# Tuning a nanobody against a Desulfobacula redox disulfide domain protein

The target was the hybrid cluster protein-associated redox disulfide domain-containing protein from Desulfobacula, or possibly one domain of it: MSGKKKQVQNRITQQMTVLDVVSTCEKTLPVFKEYDAIAGECICCKSLFESIHSVAKKYDFDLQKLLNRLNAAASSNLL

The starting nanobody was: QVQLVESGGGLVQPGRSLRLSCAASGYTVSSKINAWYRQAPGKQRELVASIFPGGITMYADSVKGRFTISRDNGKNTVYLQMNSLKPEDTAVYYCNVLGTNYWGQGTQVTVSS

Modelled complex:
């Protein structure tokens, strides 16, 4: 008999592309739209096939903050 | 087999409107991310608009407020309403299933006075 520590969550990782993220959960689209204002262009239009890591580097975003925002948006589907 | 057929292109004066259609077969338009791209001579193909299965839409900054993507699930057709057309909108417009190599043959839009 074994107890398990459960870490059940939607996990968006820095290796996923923008397309992977938005295709998995449409509720992440508003997060990208907010970041568009900072980037000065449409991230989903220009960086669709780039990883989240690459996007953060390209636009000088805080990678962990971006990942946290995306995962928070994706987790809203659980309730 | 997926097929996409664009129509509705033409020659129009600046400030006028056109409506493009993309008749799809081989998949259900509501199950995929459908997109319009355009390519002007000598330029790279660029994403213009997309519509997600849940109905959320996305637009390039250059067309926001002027272009509207929509779909009719009963006709399995995706549309691009293009208002307030400008000479810089001149391009071949392509329908695409986003993230795939499924493309239509394109329809020419020319905006010239």
């Amino acid at each position: 008999m074994s107890g398990k520590k459960k870490q059940v969550q939607n996990r968006i990782t820095q290796q996923m592309t923008v397309l992977d993220v938005v295709s998995t959960c449409e509720k992440t689209l508003p997060v990208f739209k907010e970041y568009d204002a900072i980037a000065g262009e449409c991230i989903c239009c220009k960086s669709l096939f780039e990883s989240i890591h690459s996007v953060a580097k390209k636009y000088d975003f805080d990678l962990q903050k971006l990942l946290n925002r995306l995962n928070a948006a994706a987790s809203s589907n659980l309730l | 087999q997926v097929q996409l057929v664009e129509s509705g292109g033409g020659l129009v004066q600046p400030g006028r409107s056109l409506r493009l259609s993309c008749a799809a077969s081989g998949y259900t338009v509501s199950s995929k991310i459908n997109a319009w791209y355009r390519q002007a001579p000598g330029k790279q193909r660029e994403l213009v608009a997309s519509i997600f299965p849940g109905g959320i839409t996305m637009y390039a900054d250059s067309v926001k407020g002027r272009f509207t993507i929509s779909r009719d699930n009963g006709k399995n057709t995706v549309y691009l309403q293009m208002n307030s057309l400008k000479p810089e909108d001149t391009a071949v417009y392509y329908c695409n299933v986003l993230g795939t190599n499924y493309w239509g043959q394109g329809t020419q839009v020319t905006v010239s006075s």

The site combined helical target residues, including Leu19, Val22, Ser23, Glu26, Leu29, Lys33, Cys44 and Cys45, with loop residues such as Cys42 and Leu48. The nanobody met it mainly through CDR2, with further contacts from CDR1, CDR3 and the framework. Numbering is sequential along each chain and follows no antibody scheme.

All structures and effects on binding came from computation, with nothing measured in the lab. Each step mutated the incumbent, meaning the best nanobody up to that point.

## CDR2, CDR1 and the target's helical face

Step 1 put tryptophan in place of Phe52 and was predicted to weaken binding. The phenyl ring had rested against the target's Val22, Glu26 and Leu29, whereas the variant could not be placed reliably on the target. Tryptophan is also aromatic, so its larger ring system may simply have been a poor fit for this patch.

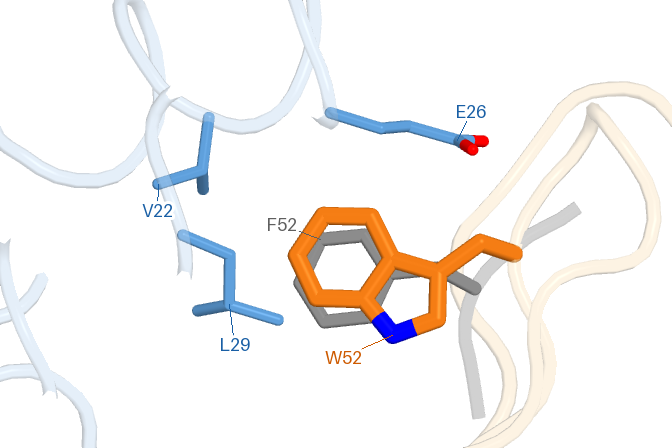
Tryptophan in place of Phe52, with the old side chain in gray, the new one in orange and the target's Val22, Glu26 and Leu29 in blue. The close-ups each come from a single predicted structure, whose polar contacts are dashed; the text goes by what most predictions agree on, which may be fewer bonds.

Step 2 combined asparagine in place of Ile33 with glutamate in place of Gly54, and predicted affinity decreased. Ile33 had touched the target's Ser23, and the Gly54 backbone had hydrogen-bonded to its Glu26. No dependable binding mode emerged for the variant. A new carboxylate near Glu26 could have been repelled, but the effects of the two mutations could not be separated.

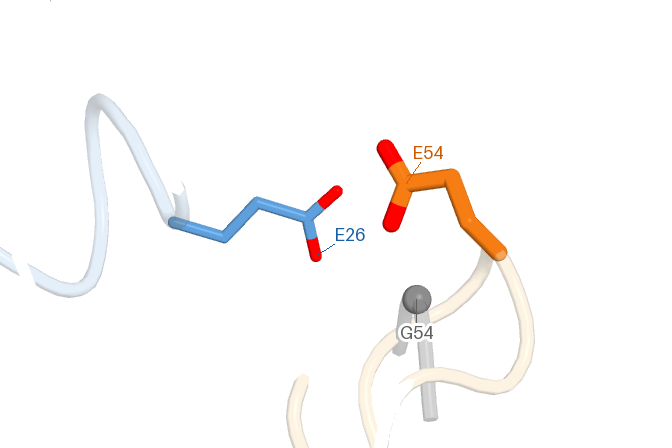
Glutamate in place of Gly54, shown with the target's Glu26.

In step 3, arginine in place of Lys32 and isoleucine in place of Met58 left predicted affinity about the same. Neither side chain at binder position 32 made lasting contact with the target. Ile58 kept methionine's contact with the target's Cys44 and also reached Leu29, but the pair brought no net gain and was not carried forward.

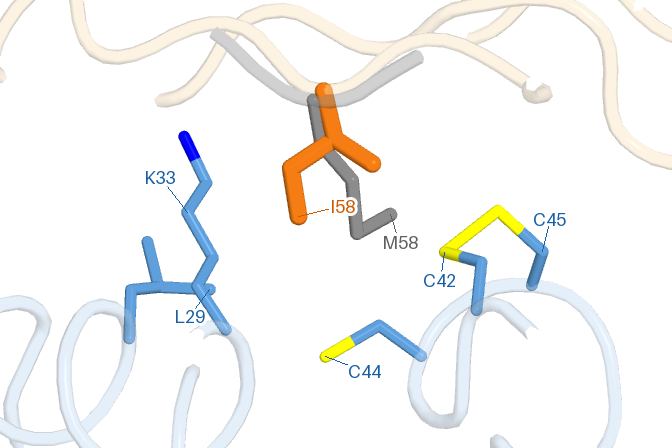
Isoleucine in place of Met58, with the target's Leu29, Lys33, Cys42, Cys44 and Cys45.

Step 4, tryptophan in place of Met58, was predicted to weaken binding. Methionine had lain against the target's Cys44, and with tryptophan the arrangement of the complex became uncertain. A rigid indole probably needed more room than was available beside the target's cysteines.

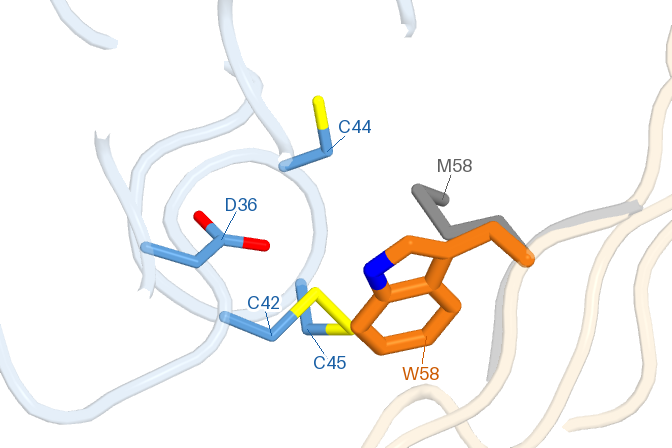
Tryptophan in place of Met58, overlaid on the earlier design's pose with the target's Asp36, Cys42, Cys44 and Cys45.

Step 5 introduced glutamate in place of Ile56 and phenylalanine in place of Met58, which lowered predicted affinity. Ile56 had leaned on the target's Glu26 and Leu29, and Met58 on its Cys44, but the variant had no convincing fit. Charge repulsion near Glu26 and aromatic bulk near Cys44 were both plausible causes.

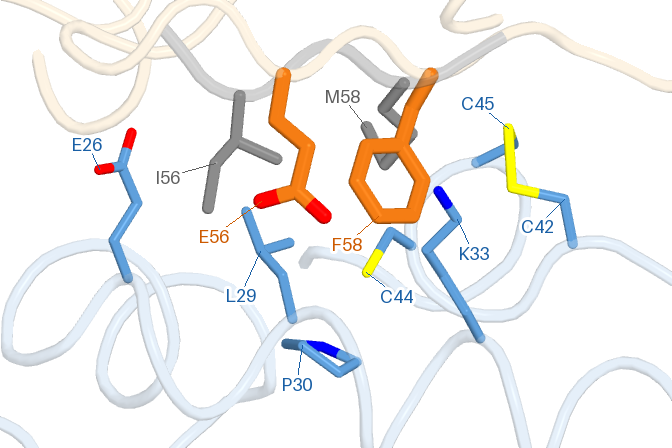
Glutamate in place of Ile56 and phenylalanine in place of Met58, with target residues including Glu26, Leu29, Lys33 and Cys44.

With asparagine in place of Phe52 in step 6, predicted affinity fell. The modelled complex was too uncertain to assign new contacts. A small polar amide would be a poor substitute for the broad nonpolar surface that phenylalanine had offered the target's Val22 and Leu29.

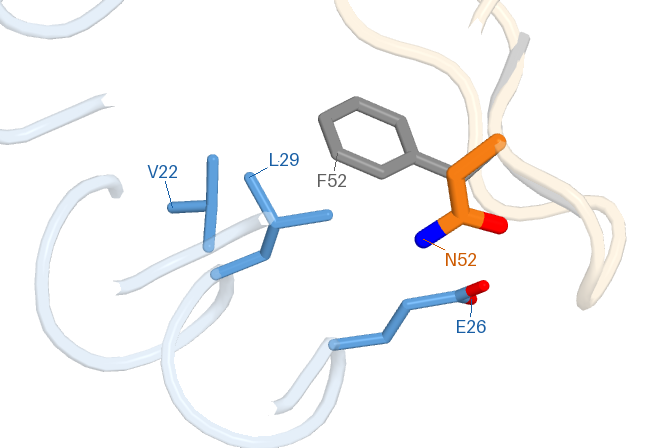
Asparagine in place of Phe52, overlaid on the earlier design's pose with the target's Val22, Glu26 and Leu29.

Step 7 paired threonine in place of Ile33 with leucine in place of Phe52 and was predicted to weaken binding. The original side chains had together covered the target's Val22, Ser23, Glu26 and Leu29, and the variant found no well-defined orientation. Both replacements were smaller, so lost packing was a reasonable explanation, though either mutation could have been responsible.

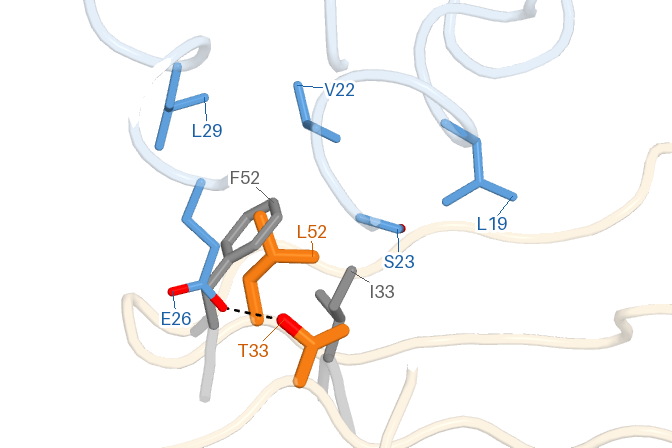
Threonine in place of Ile33 and leucine in place of Phe52, with the target's Leu19, Val22, Ser23, Glu26 and Leu29.

Step 8 placed glutamate in place of Gly55 and valine in place of Ile56, and predicted affinity decreased. Gly55 had only grazed the target's Glu26, while Ile56 had sat against Glu26 and Leu29. The new contacts could not be established. An acid near Glu26 was again a suspect, as were the loss of glycine's flexibility and the shorter reach of valine.

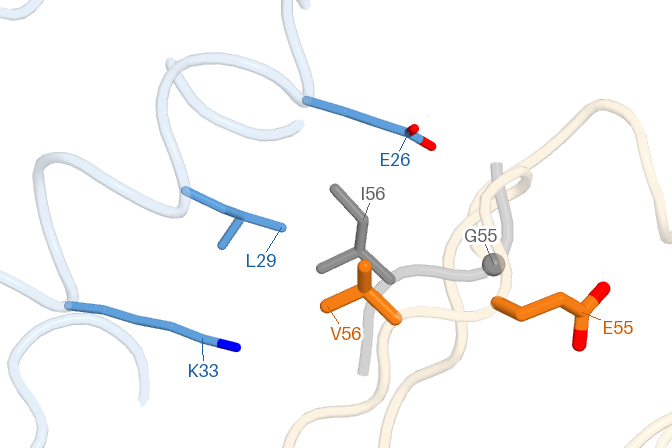
Glutamate in place of Gly55 and valine in place of Ile56, with the target's Glu26, Leu29 and Lys33.

Lysine in place of Gly54, in step 9, was predicted to weaken binding. Glycine had bonded to the target's Glu26 through its backbone, and the lysine variant gave no trustworthy complex. An opposite charge was therefore not enough, perhaps because such a long side chain disturbed the loop's close approach.

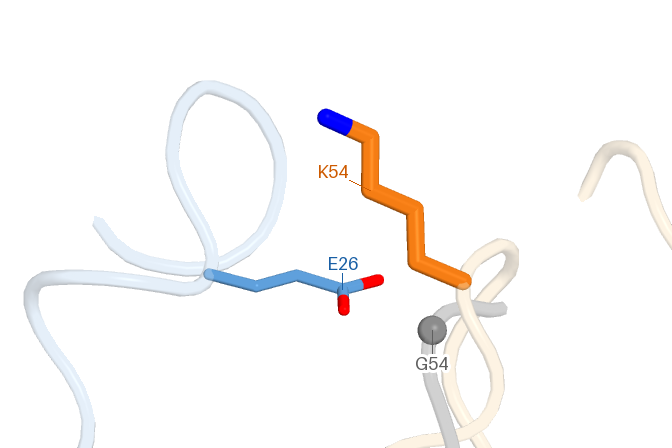
Lysine in place of Gly54, shown with the target's Glu26.

## CDR3 and the target's leucines

Step 10 tried isoleucine in place of Leu98, with essentially no change in predicted affinity. Both isomers nestled against the target's Leu19 and Leu48, suggesting that this hydrophobic patch tolerated either branching pattern. The incumbent kept Leu98.

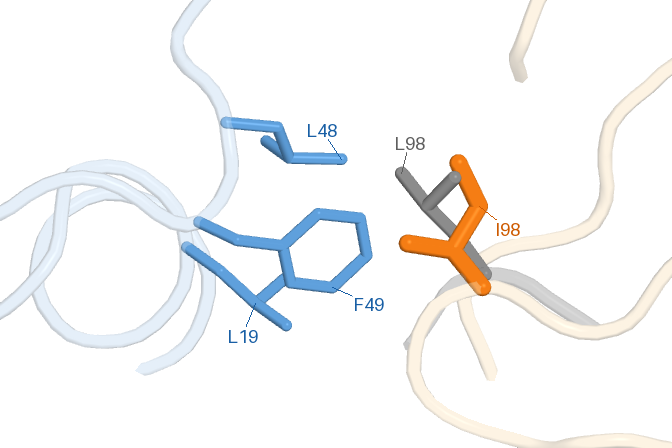
Isoleucine in place of Leu98, with the target's Leu19, Leu48 and Phe49.

## CDR2, from the target's Glu26 to its cysteines

In step 11, arginine in place of Phe52 reduced predicted affinity. Arginine could in principle have paired with the target's Glu26, but no credible binding geometry emerged. Taken with the tryptophan and asparagine results, this suggested that the surface around the target's Val22 and Leu29 preferred a nonpolar ring of phenylalanine's size.

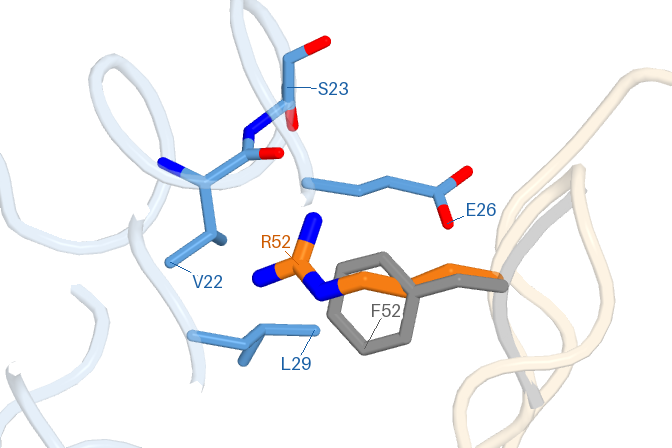
Arginine in place of Phe52, overlaid on the earlier design's pose with the target's Val22, Ser23, Glu26 and Leu29.

Step 12, histidine in place of Tyr59, left predicted binding about where it was. Each ring only brushed the target's Cys42 and Cys45, so there was probably little to gain or lose. The starting nanobody remained the incumbent.

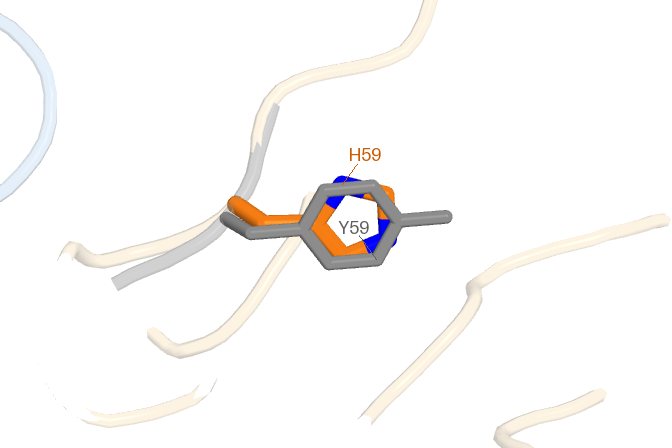
Histidine in place of Tyr59, with no target residue near enough to be drawn.

Step 13 combined alanine in place of Gly54 with serine in place of Ile56 and was predicted to strengthen binding greatly. Ala54 preserved the backbone hydrogen bond to the target's Glu26. Ser56 gave up isoleucine's contact with the target's Leu29, but stayed against Glu26 and now hydrogen-bonded to it through both backbone and side chain.

A small hydroxyl-bearing residue plausibly suited that carboxylate better than a hydrocarbon did, and alanine may have steadied the loop without crowding it. Neither mutation was tested alone, so the credit belonged to the pair. Both were carried into the new incumbent.

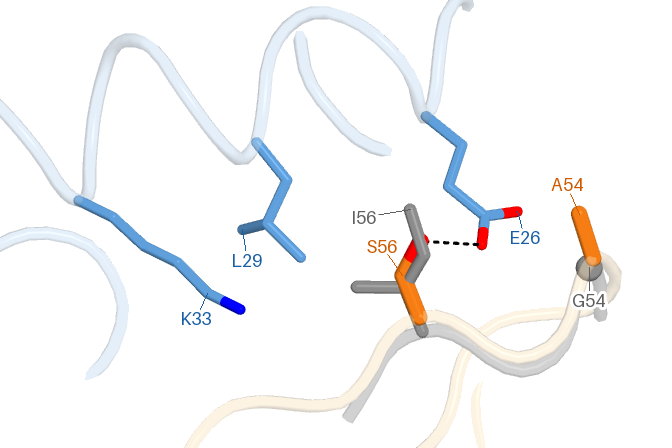
Alanine in place of Gly54 and serine in place of Ile56, with the target's Glu26, Leu29 and Lys33.

Step 14 put isoleucine in place of Met58 on this background, and predicted affinity increased. In the incumbent, methionine had touched the target's Leu29, Lys33, Cys42, Cys44 and Cys45, whereas isoleucine touched only Cys44, so the contacts did not explain the gain. A less flexible side chain may have cost less to hold in position. The same mutation had brought no gain alongside Arg32 in step 3, which suggested that its value depended on the surrounding sequence. Ile58 joined the incumbent.

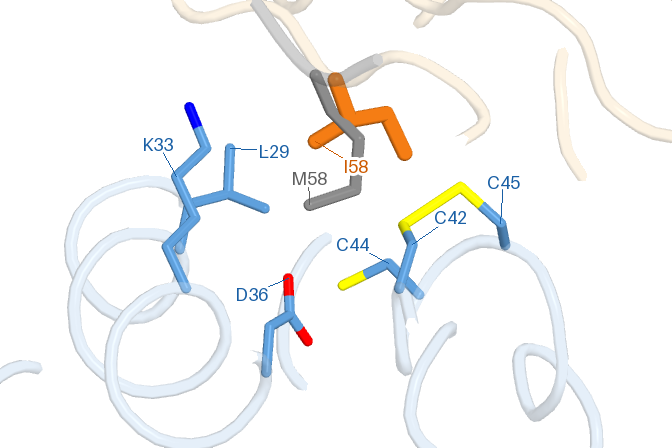
Isoleucine in place of Met58, with the target's Leu29, Lys33, Asp36, Cys42, Cys44 and Cys45.

## The CDR3 and CDR1 edges

In step 15, phenylalanine in place of Gly99 was predicted to weaken binding severely. Glycine had made only glancing contact with the target's Leu19, and the variant could not be positioned with any certainty. The ring may have crowded the target, or CDR3 may have needed a backbone shape that glycine adopts more easily. Gly99 stayed.

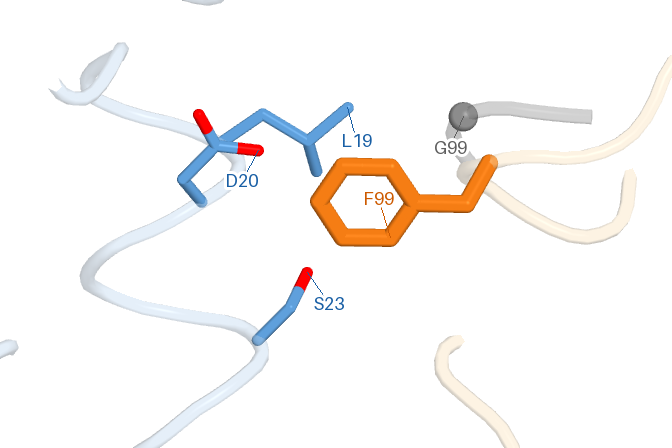
Phenylalanine in place of Gly99, overlaid on the earlier design's pose with the target's Leu19, Asp20 and Ser23.

Step 16 tested arginine in place of Lys32 alone, and predicted affinity was about unchanged. Neither residue engaged the target consistently, which fitted a neutral exchange of one positive side chain for another. The incumbent kept Lys32.

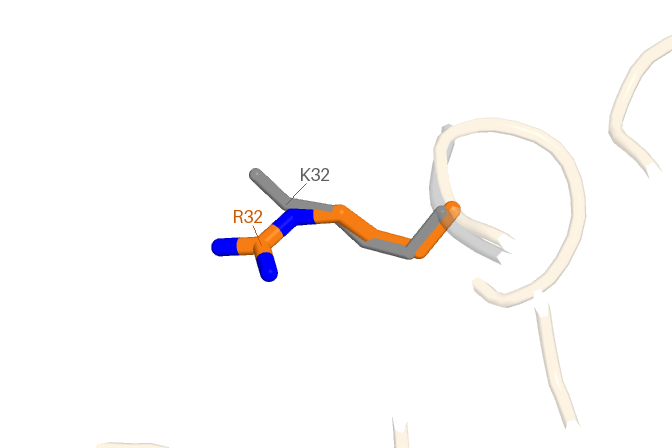
Arginine in place of Lys32, with no target residue near enough to be drawn.

## The whole interface

The best design overall carried Ala54, Ser56 and Ile58: QVQLVESGGGLVQPGRSLRLSCAASGYTVSSKINAWYRQAPGKQRELVASIFPAGSTIYADSVKGRFTISRDNGKNTVYLQMNSLKPEDTAVYYCNVLGTNYWGQGTQVTVSS

Its predicted affinity was far higher than that of the starting nanobody, although the interface was modelled with only moderate confidence.

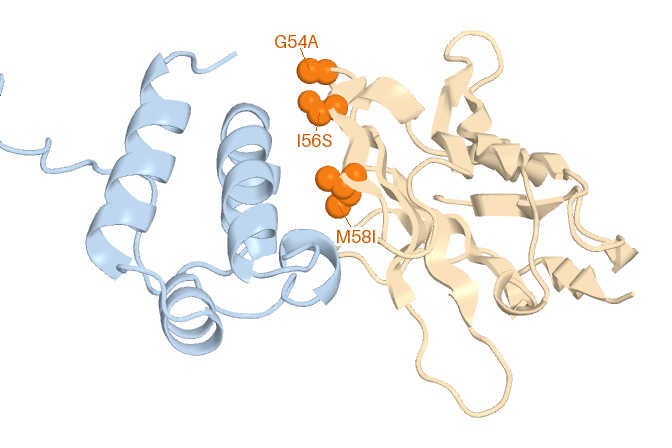
The whole final complex, with the target in pale blue, the binder in pale orange and the side chains that differ from the start as orange spheres.

The predictions favored a CDR2 loop that surrounded the target's Glu26 with small residues and hydrogen bonds, supplied by the backbones of Ala54, Gly55 and Ser56 and by the serine hydroxyl. Further hydrogen bonds ran from the binder's Thr57 backbone to the target's Lys33, and from the binder's Asp61 to the backbone of the target's Cys42.

Around this polar center, they favored hydrophobic side chains of fitting size: Phe52 against the target's Val22, Glu26 and Leu29, Ile58 against its Cys44, and leucine or isoleucine at binder position 98 against its Leu19 and Leu48. The binder's Ile33 and Leu47 completed the surface, meeting the target's Ser23 and Cys45 respectively.

On the binder, the predictions argued against replacing Phe52, and against lysine at 54, tryptophan at 58 and especially phenylalanine at 99. Glutamate at positions 54 to 56 also looked best avoided, though it was only ever tested alongside another mutation.